The target is UPF0178 protein EF_0842: MKIFVDGDGSPVKETVIEVAVEKALDVVIVTSVDHYSLKDYPENVSFVYVDKGADAADFKIVQLIKKGDLLITQDYGLASLVLPKGVLVLHQLGYQYTKENIDGLLEQRYFSGQIRRKGGRTKGPKPFTDQDRTTFKQALIELVKRSL

The starting design is a 94-residue minibinder: HKTREELVREGERWIREIQRAIDDAEDLIEELRRRGELEDAREAEDLKREFERFKRFMQYAVEEVQDPEDLEFLLRVFARELKYIKDFVEDLKS

Predicted starting complex, target first:
């Protein structure tokens, strides 16, 4: 099992690396060359650099990811592309995408947007909090443990 | 029980429909900006980016996904998302 993360947009990249070190799992970070870093990372972290461009990292992930690998994403479109391949998909809020639940999750996303607009609510999506990070970490550990 | 060729033609029809939604969103963004409705214009811009992303993902599915059951799954998911976003754009126009 390898864990794939979009290095440009994920608020949980460091959490994924931390858990992967503890579980002896490889992490593949797909990121644009604009985010190149001299920072030292553990041996189990590898980088795949892509050119700047719409969805370049996403399509590179789809190209590289295989059955039994894990994808960390909030993107329903990307999740849908990899689910048929037998890929596990975990949202950054700690819930799993499956072929069985994705339709219901899409409906909830749309309905919540309509309520905010029509119901007089003032805000878009909440910021990603420390509690969200803790919830994600626990979900990641449990998913990895179940998937041995 | 649809063939891959039937599903590809269906996907190509959906790609054209997504393009029309992109064009409609562009017109809406311009109108909202002229009216000074900047928050609504920003929401419409976000929707247009989602349509453009959908278009690219559906193009990938049609071109690259060979298993008809997998392609049918993807078309179902993307068509449902398109429906919800189109309804949202119609709400902004009112």
């Amino acid at each position: 099992m390898k864990i794939f993360v979009d290095g440009d947009g994920s608020p949980v990249k460091e959490t994924v690396i931390e858990v992967a070190v503890e579980k002896a799992l490889d992490v593949v970070i797909v990121t644009s060359v604009d985010h190149y870093s001299l920072k030292d990372y553990p041996e189990n972290v590898s980088f795949v650099y892509v050119d700047k461009g719409a969805d370049a990292a996403d399509f590179k992930i789809v190209q590289l990811i295989k059955k039994g690998d894990l994808l960390i994403t909030q993107d329903y479109g990307l999740a849908s592309l990899v689910l048929p391949k037998g890929v596990l998909v975990l949202h950054q809020l700690g819930y799993q995408y499956t072929k069985e639940n994705i339709d219901g999750l899409l409906e909830q996303r749309y309905f919540s947007g309509q309520i905010r607009r029509k119901g007089g609510r003032t805000k878009g999506p909440k910021p990603f909090t420390d509690q969200d990070r803790t919830t994600f970490k626990q979900a990641l550990i449990e998913l990895v443990k179940r998937s041995l | 029980h649809k063939t891959r060729e039937e599903l590809v033609r269906e996907g190509e029809r959906w790609i054209r429909e997504i393009q029309r939604a992109i064009d409609d969103a562009e017109d809406l963004i311009e109108e909202l900006r002229r009216r000074g409705e900047l928050e609504d214009a920003r929401e419409a811009e976000d929707l247009k980016r989602e349509f453009e992303r959908f278009k690219r993902f559906m193009q990938y599915a049609v071109e690259e996904v060979q298993d008809p059951e997998d392609l049918e799954f993807l078309l179902r998911v993307f068509a449902r998302e398109l429906k919800y976003i189109k309804d949202f754009v119609e709400d902004l126009k009112s």

Nothing here is measured in an assay; all structures and effects on binding are computed predictions.

Applied to the starting design, lysine in place of Arg53 and alanine in place of Glu81 are predicted to favor binding. On binder helix 2, Lys53 still lies against target Asp55 but keeps only the salt bridge to Asp75, where arginine also paired with Asp55 and Asp58. On helix 3, Ala81 stays against target Leu106 and gives up a bridge to Arg109. These losses do not explain the gain. The variant becomes the incumbent.

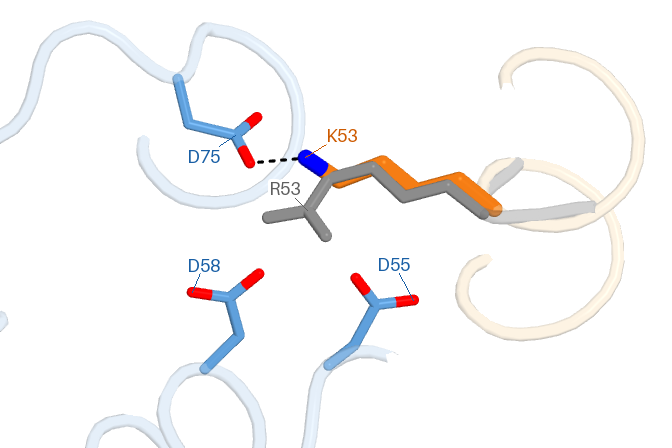
Lysine in place of Arg53, with the old side chain gray, the new one orange, and target Asp55, Asp58 and Asp75 blue. These views use one predicted model apiece and draw its polar contacts as dashes; the text follows the consensus of the predictions, so the two can differ.

For the variant with valine in place of Arg56, glutamine in place of Phe73 and alanine in place of Asp87, predicted binding deteriorates sharply. Phe73 rests against target Ser80, Pro84, Lys99 and Ile102, whereas the polar glutamine reaches only Lys99. Val56 cannot keep the salt bridge to target Asp55. Either loss could be responsible; position 87 makes no steady contact in either form.

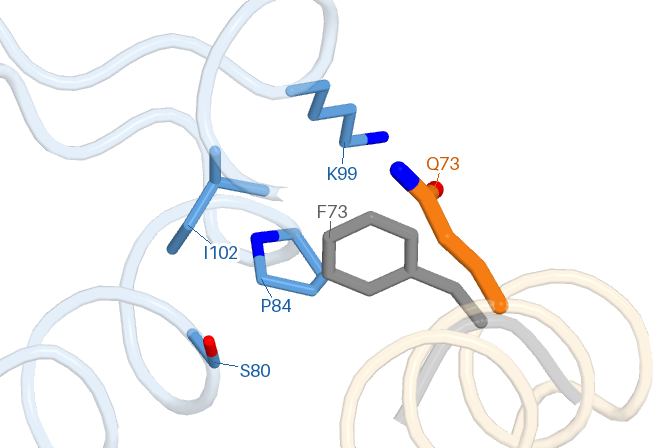
Glutamine in place of Phe73, beside target Ser80, Pro84, Lys99 and Ile102.

Swapping in aspartate in place of both Glu39 and Glu50, and isoleucine in place of Phe78, gives a weaker predicted binder. Asp50 keeps the salt bridge to target Arg109 and adds a hydrogen bond to Tyr110, while binder position 39 remains unengaged. Ile78 loses the ring's contact with target Leu81, a plausible cost, and binder Glu43 no longer pairs with target Arg117.

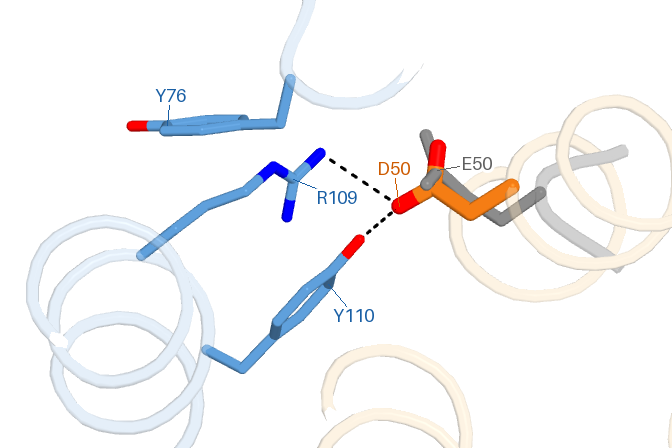
Aspartate in place of Glu50, near target Tyr76, Arg109 and Tyr110.

A variant carrying methionine in place of Arg56, threonine in place of Phe57 and tyrosine in place of Phe73 is modelled to bind far more weakly than the incumbent. Met56 touches target Asp55 without pairing its charge, the small Thr57 no longer reaches target Phe59, and Tyr73 loses target Ser80 and Ile102. Each mutation removes an interaction, so their shares cannot be separated.

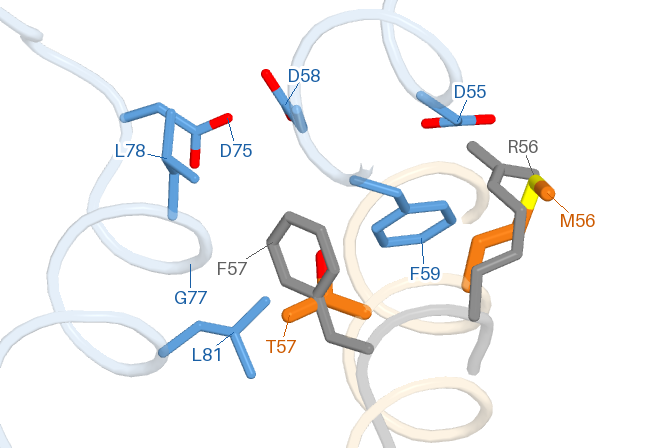
Threonine in place of Phe57 and methionine in place of Arg56, near target Asp55, Phe59, Gly77 and Leu81.

With lysine in place of Phe88 and phenylalanine in place of Asp91, the binder is expected to rank alongside the incumbent. Phe88 covers target Tyr110, Gly113, Gln114 and Arg117, none of which the lysine holds. Phe91, however, settles against target Arg117 and Lys118, so one ring may compensate for the other. Neither mutation is kept.

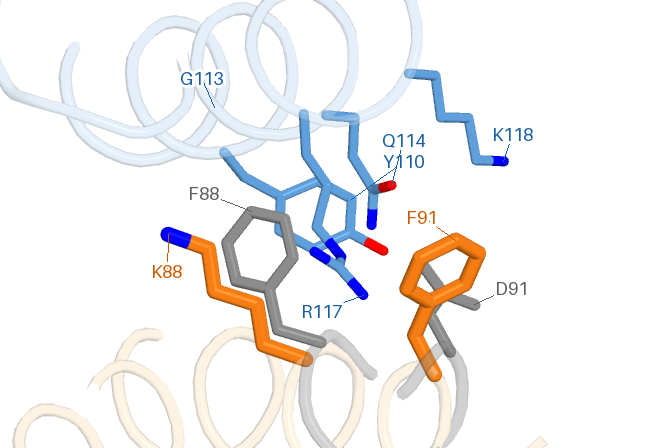
Lysine in place of Phe88 and phenylalanine in place of Asp91, near target Tyr110, Gln114, Arg117 and Lys118.

The variant with arginine in place of Asp24, aspartate in place of Glu43 and tyrosine in place of Phe57 is computed to engage the target about as strongly as the incumbent. Tyr57 preserves the ring's packing against target Phe59, Gly77 and Leu81 and adds hydrogen bonds to Asp58 and Asp75. Asp43 pairs with target Arg121 instead of Arg117, and binder position 24 has no steady partner. The new hydrogen bonds bring no net gain in this combination, and the incumbent stays.

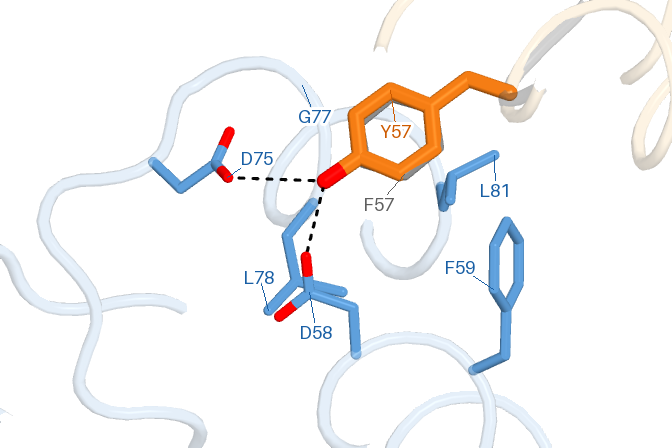
Tyrosine in place of Phe57, near target Asp58, Phe59, Asp75 and Leu81.

Applied to the incumbent, aspartate in place of Glu39, serine in place of Phe57 and methionine in place of Tyr84 are predicted to disfavor binding. Met84 retains the tyrosine's contacts with target Leu106, Glu107 and Tyr110, and binder Asp39 stays unengaged. Ser57 only grazes target Phe59, Gly77 and Leu81, making the missing ring there the likeliest cause.

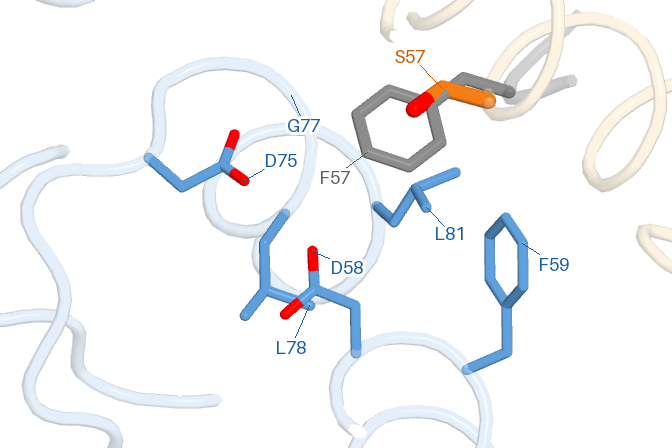
Serine in place of Phe57, near target Phe59, Gly77 and Leu81.

For the variant with aspartate in place of Lys53 and isoleucine in place of Arg80, binding is expected to deteriorate. Asp53 gives up the bridge to target Asp75 and sets a negative charge beside Asp55, which probably repels it. Ile80 still contacts target Asp103 and Leu106 but cannot form the arginine's salt bridge to Asp103.

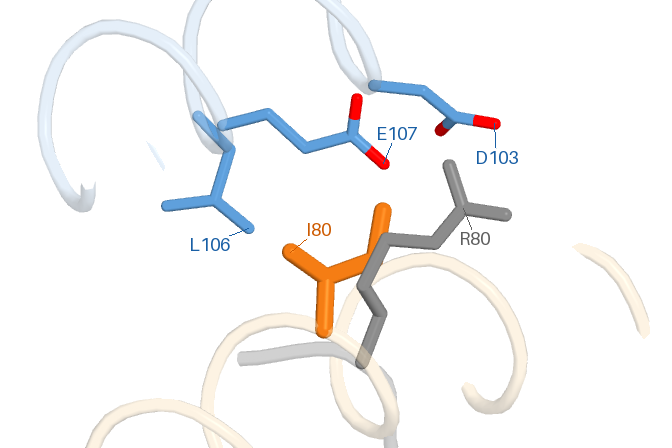
Isoleucine in place of Arg80, beside target Asp103, Leu106 and Glu107.

Introducing histidine in place of Glu39, leucine in place of Asp70 and alanine in place of Phe88 yields a much weaker predicted binder. His39 finds no steady partner, and Leu70 touches target Pro84 as the aspartate did. Ala88 vacates the target surface around Tyr110 and Arg117. That is the most visible change, although the variant does not isolate it.

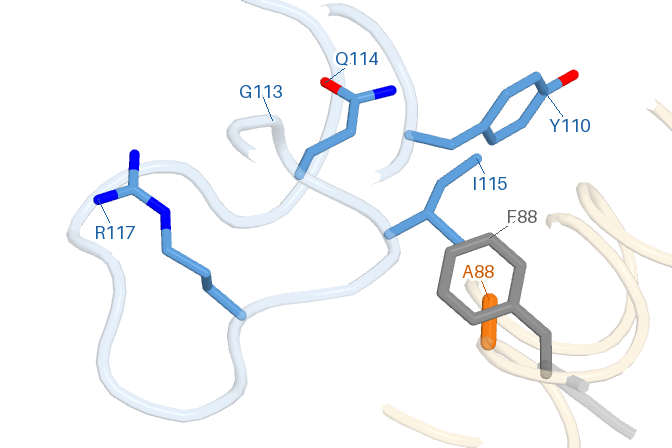
Alanine in place of Phe88, near target Tyr110, Gly113, Gln114 and Arg117.

A variant with isoleucine in place of Glu50, threonine in place of Phe78 and tryptophan in place of Phe88 is modelled to bind far more weakly than the incumbent. Ile50 forfeits the salt bridge to target Arg109, and Thr78 loses target Leu81. Despite its size, Trp88 keeps only target Gly113. The losses at these separate sites may add up.

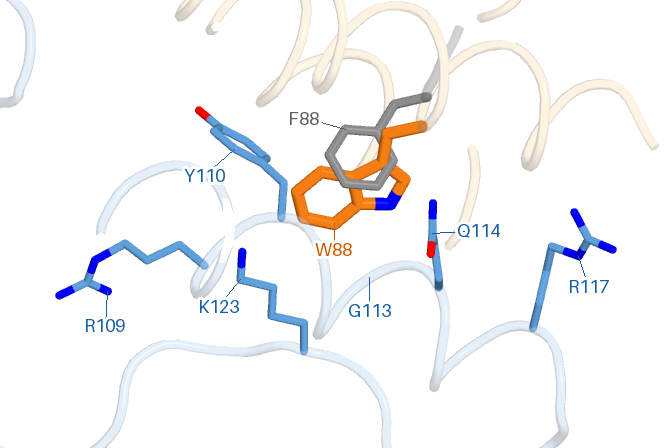
Tryptophan in place of Phe88, near target Tyr110, Gly113, Gln114 and Arg117.

With tyrosine in place of Phe54, leucine in place of Arg80 and serine in place of Phe88, the binder is predicted to rank above the incumbent. Tyr54 trades contact with target Tyr76 for a hydrogen bond to the Gly77 backbone. Leu80 touches target Asp103 without a salt bridge, and Ser88 only brushes target Tyr110 and Arg117, while binder Glu50 gains packing against that tyrosine. The new contacts may outweigh the losses, and neither Arg80 nor Phe88 appears indispensable. All three mutations are carried forward.

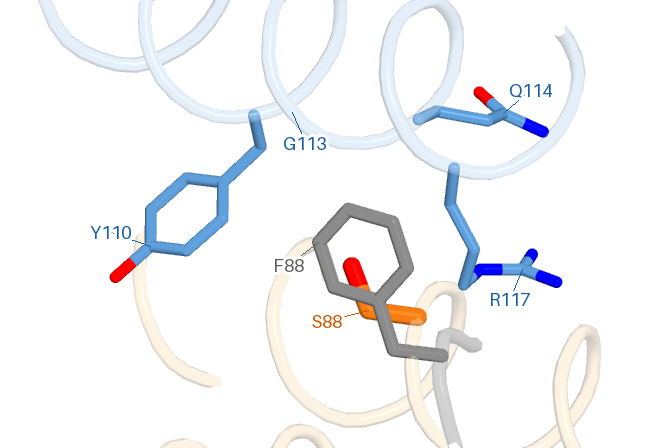
Serine in place of Phe88, near target Tyr110, Gly113, Gln114 and Arg117.

The variant with phenylalanine in place of Glu39, leucine in place of Tyr54 and methionine in place of Asp87 is computed to engage the target more strongly than the incumbent. Phe39 rests on target Gly120 and Met87 on target Tyr110, where the acidic side chains made little or no contact. Leu54 loses the backbone hydrogen bond and only skims target Tyr76. The added nonpolar packing plausibly more than repays that loss, and this variant becomes the incumbent.

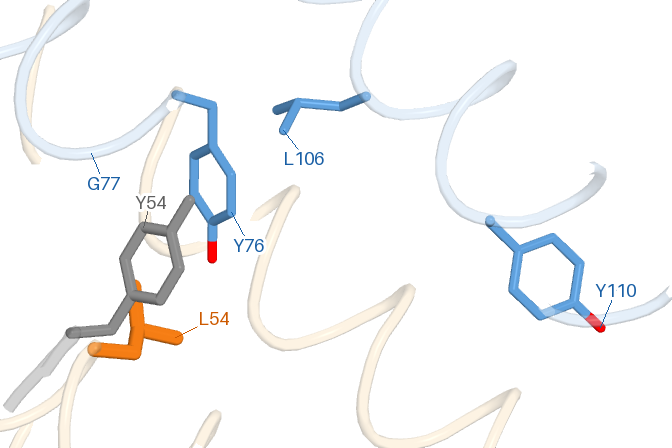
Leucine in place of Tyr54, near target Tyr76, Gly77, Leu106 and Tyr110.

Applied to the incumbent, tryptophan in place of Glu50, tyrosine in place of Phe73 and leucine in place of Asp91 are predicted to disfavor binding strongly. Trp50 lies against target Tyr76 and Arg109 but cannot pair with the arginine's charge. Leu91 loses hydrogen bonds to target Tyr110 and Gln114, and Tyr73 again lets go of target Ser80. Bulk seems a poor substitute for these polar interactions, though the added hydroxyl at position 73 may also matter.

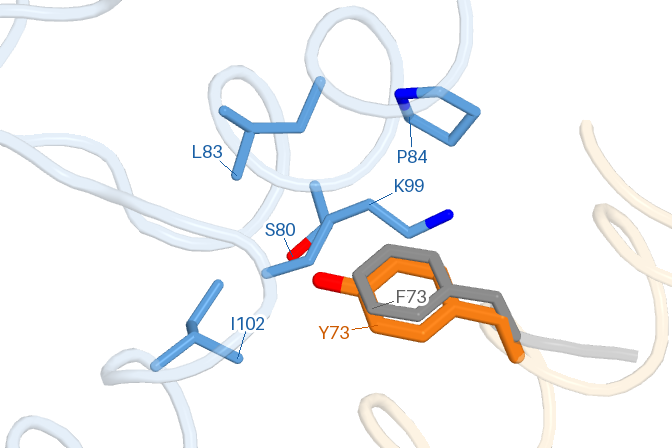
Tyrosine in place of Phe73, near target Ser80, Pro84, Lys99 and Ile102.

For the variant with arginine in place of Leu54 and tyrosine in place of Leu74, predicted binding is essentially unchanged. Arg54 forms a salt bridge with target Asp75 and leans on Tyr76, while binder Tyr74 keeps the leucine's contacts with target Ser80 and Leu81. Binder Lys53 loses its bridge to target Asp58, which may offset the new pairing. The incumbent is retained.

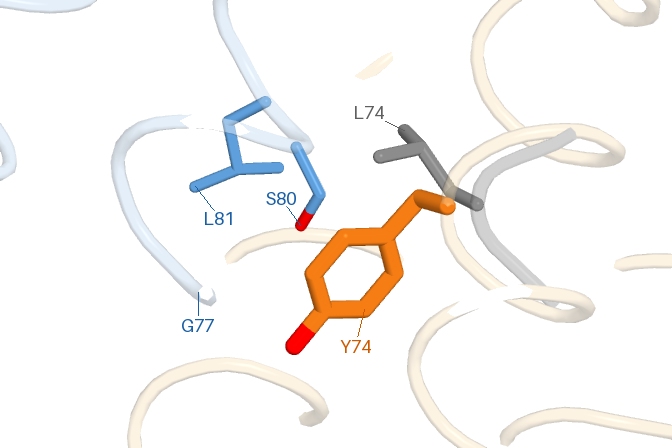
Tyrosine in place of Leu74, beside target Gly77, Ser80 and Leu81.

Swapping in phenylalanine in place of Leu28, glutamate in place of Leu38 and leucine in place of Phe51 leaves modelled binding much like the incumbent's. None of these positions, on helices 1 and 2, steadily contacts the target before or after, which fits the neutral result. The mutations are not adopted.

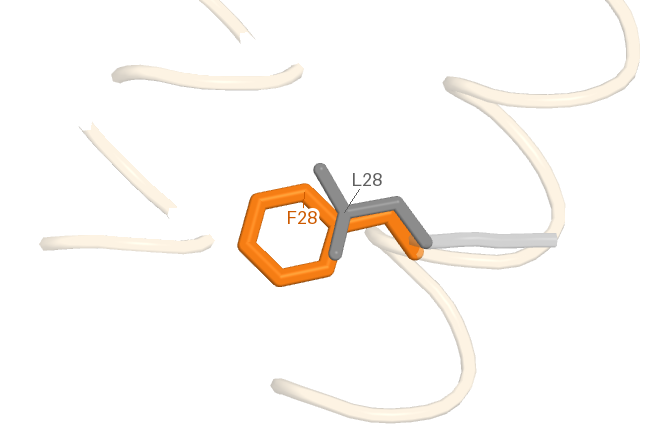
Phenylalanine in place of Leu28, with no target residue close enough to be drawn.

A variant carrying serine in place of Phe73, asparagine in place of Leu80 and methionine in place of Ala81 is expected to bind more weakly than the incumbent. Asn80 exchanges packing against target Asp103 and Leu106 for a hydrogen bond to Asp103, and Met81 reaches beyond target Tyr76 to Gly77 and Leu106. Ser73 loses every contact the ring made, which probably outweighs those additions.

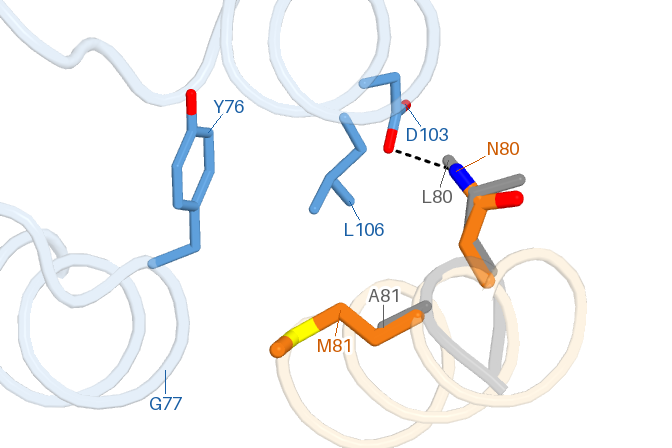
Methionine in place of Ala81 and asparagine in place of Leu80, near target Tyr76, Gly77, Asp103 and Leu106.

With glutamine in place of Phe73 and tryptophan in place of Met87, the binder is predicted to rank far below the incumbent. Gln73 retains only a glancing contact with target Lys99, and Trp87 shifts from target Tyr110 to Phe111. Binder Asp91 also loses its hydrogen bond to target Tyr110. The result again suggests a need for Phe73, although the tryptophan may contribute.

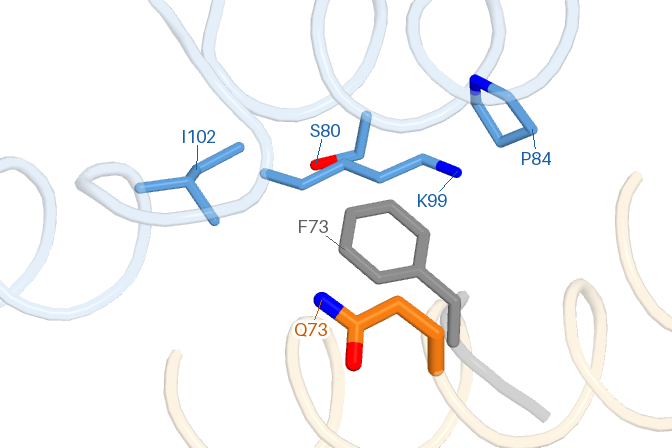
Glutamine in place of Phe73, near target Ser80, Pro84, Lys99 and Ile102.

The best design overall carries Phe39, Lys53, Leu54, Leu80, Ala81, Met87 and Ser88. It is predicted to bind far better than the start, with a confidently modelled interface.

Its sequence is: HKTREELVREGERWIREIQRAIDDAEDLIEELRRRGELFDAREAEDLKREFEKLKRFMQYAVEEVQDPEDLEFLLRVFALALKYIKMSVEDLKS

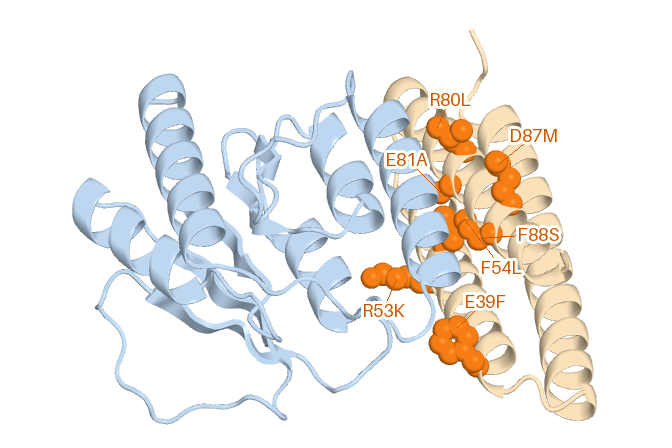
The final complex, with the target pale blue, the binder pale orange and side chains that differ from the start as orange spheres.

The predictions favor an aromatic core on binder helices 2 and 3. This comprises Phe73 against target Ser80, Pro84, Lys99 and Ile102; phenylalanine or tyrosine at 57 against target Phe59 and Gly77; and Phe78 against target Leu81. Binder Tyr60, Leu74 and Tyr84 extend the packing. Around it, the favored charges complement the target: Lys53 and Arg56 at the acidic patch around target Asp55, Glu50 opposite target Arg109, and an acid at 43 near target Arg116 and Arg117. At the edge, the best design places nonpolar Phe39 and Met87 on target Gly120 and Tyr110, while binder Ser88 and Asp91 supply hydrogen bonds. Position 54 accepts varied side chains, position 80 need not be charged, and position 88 follows no simple size rule.

The predictions argue against replacing Phe73, even with tyrosine, and against shrinking positions 57 or 78, placing an acid at 53, or exchanging Glu50 or Arg56. Because every variant combines mutations, these preferences are inferences from contacts and recurring patterns rather than isolated effects.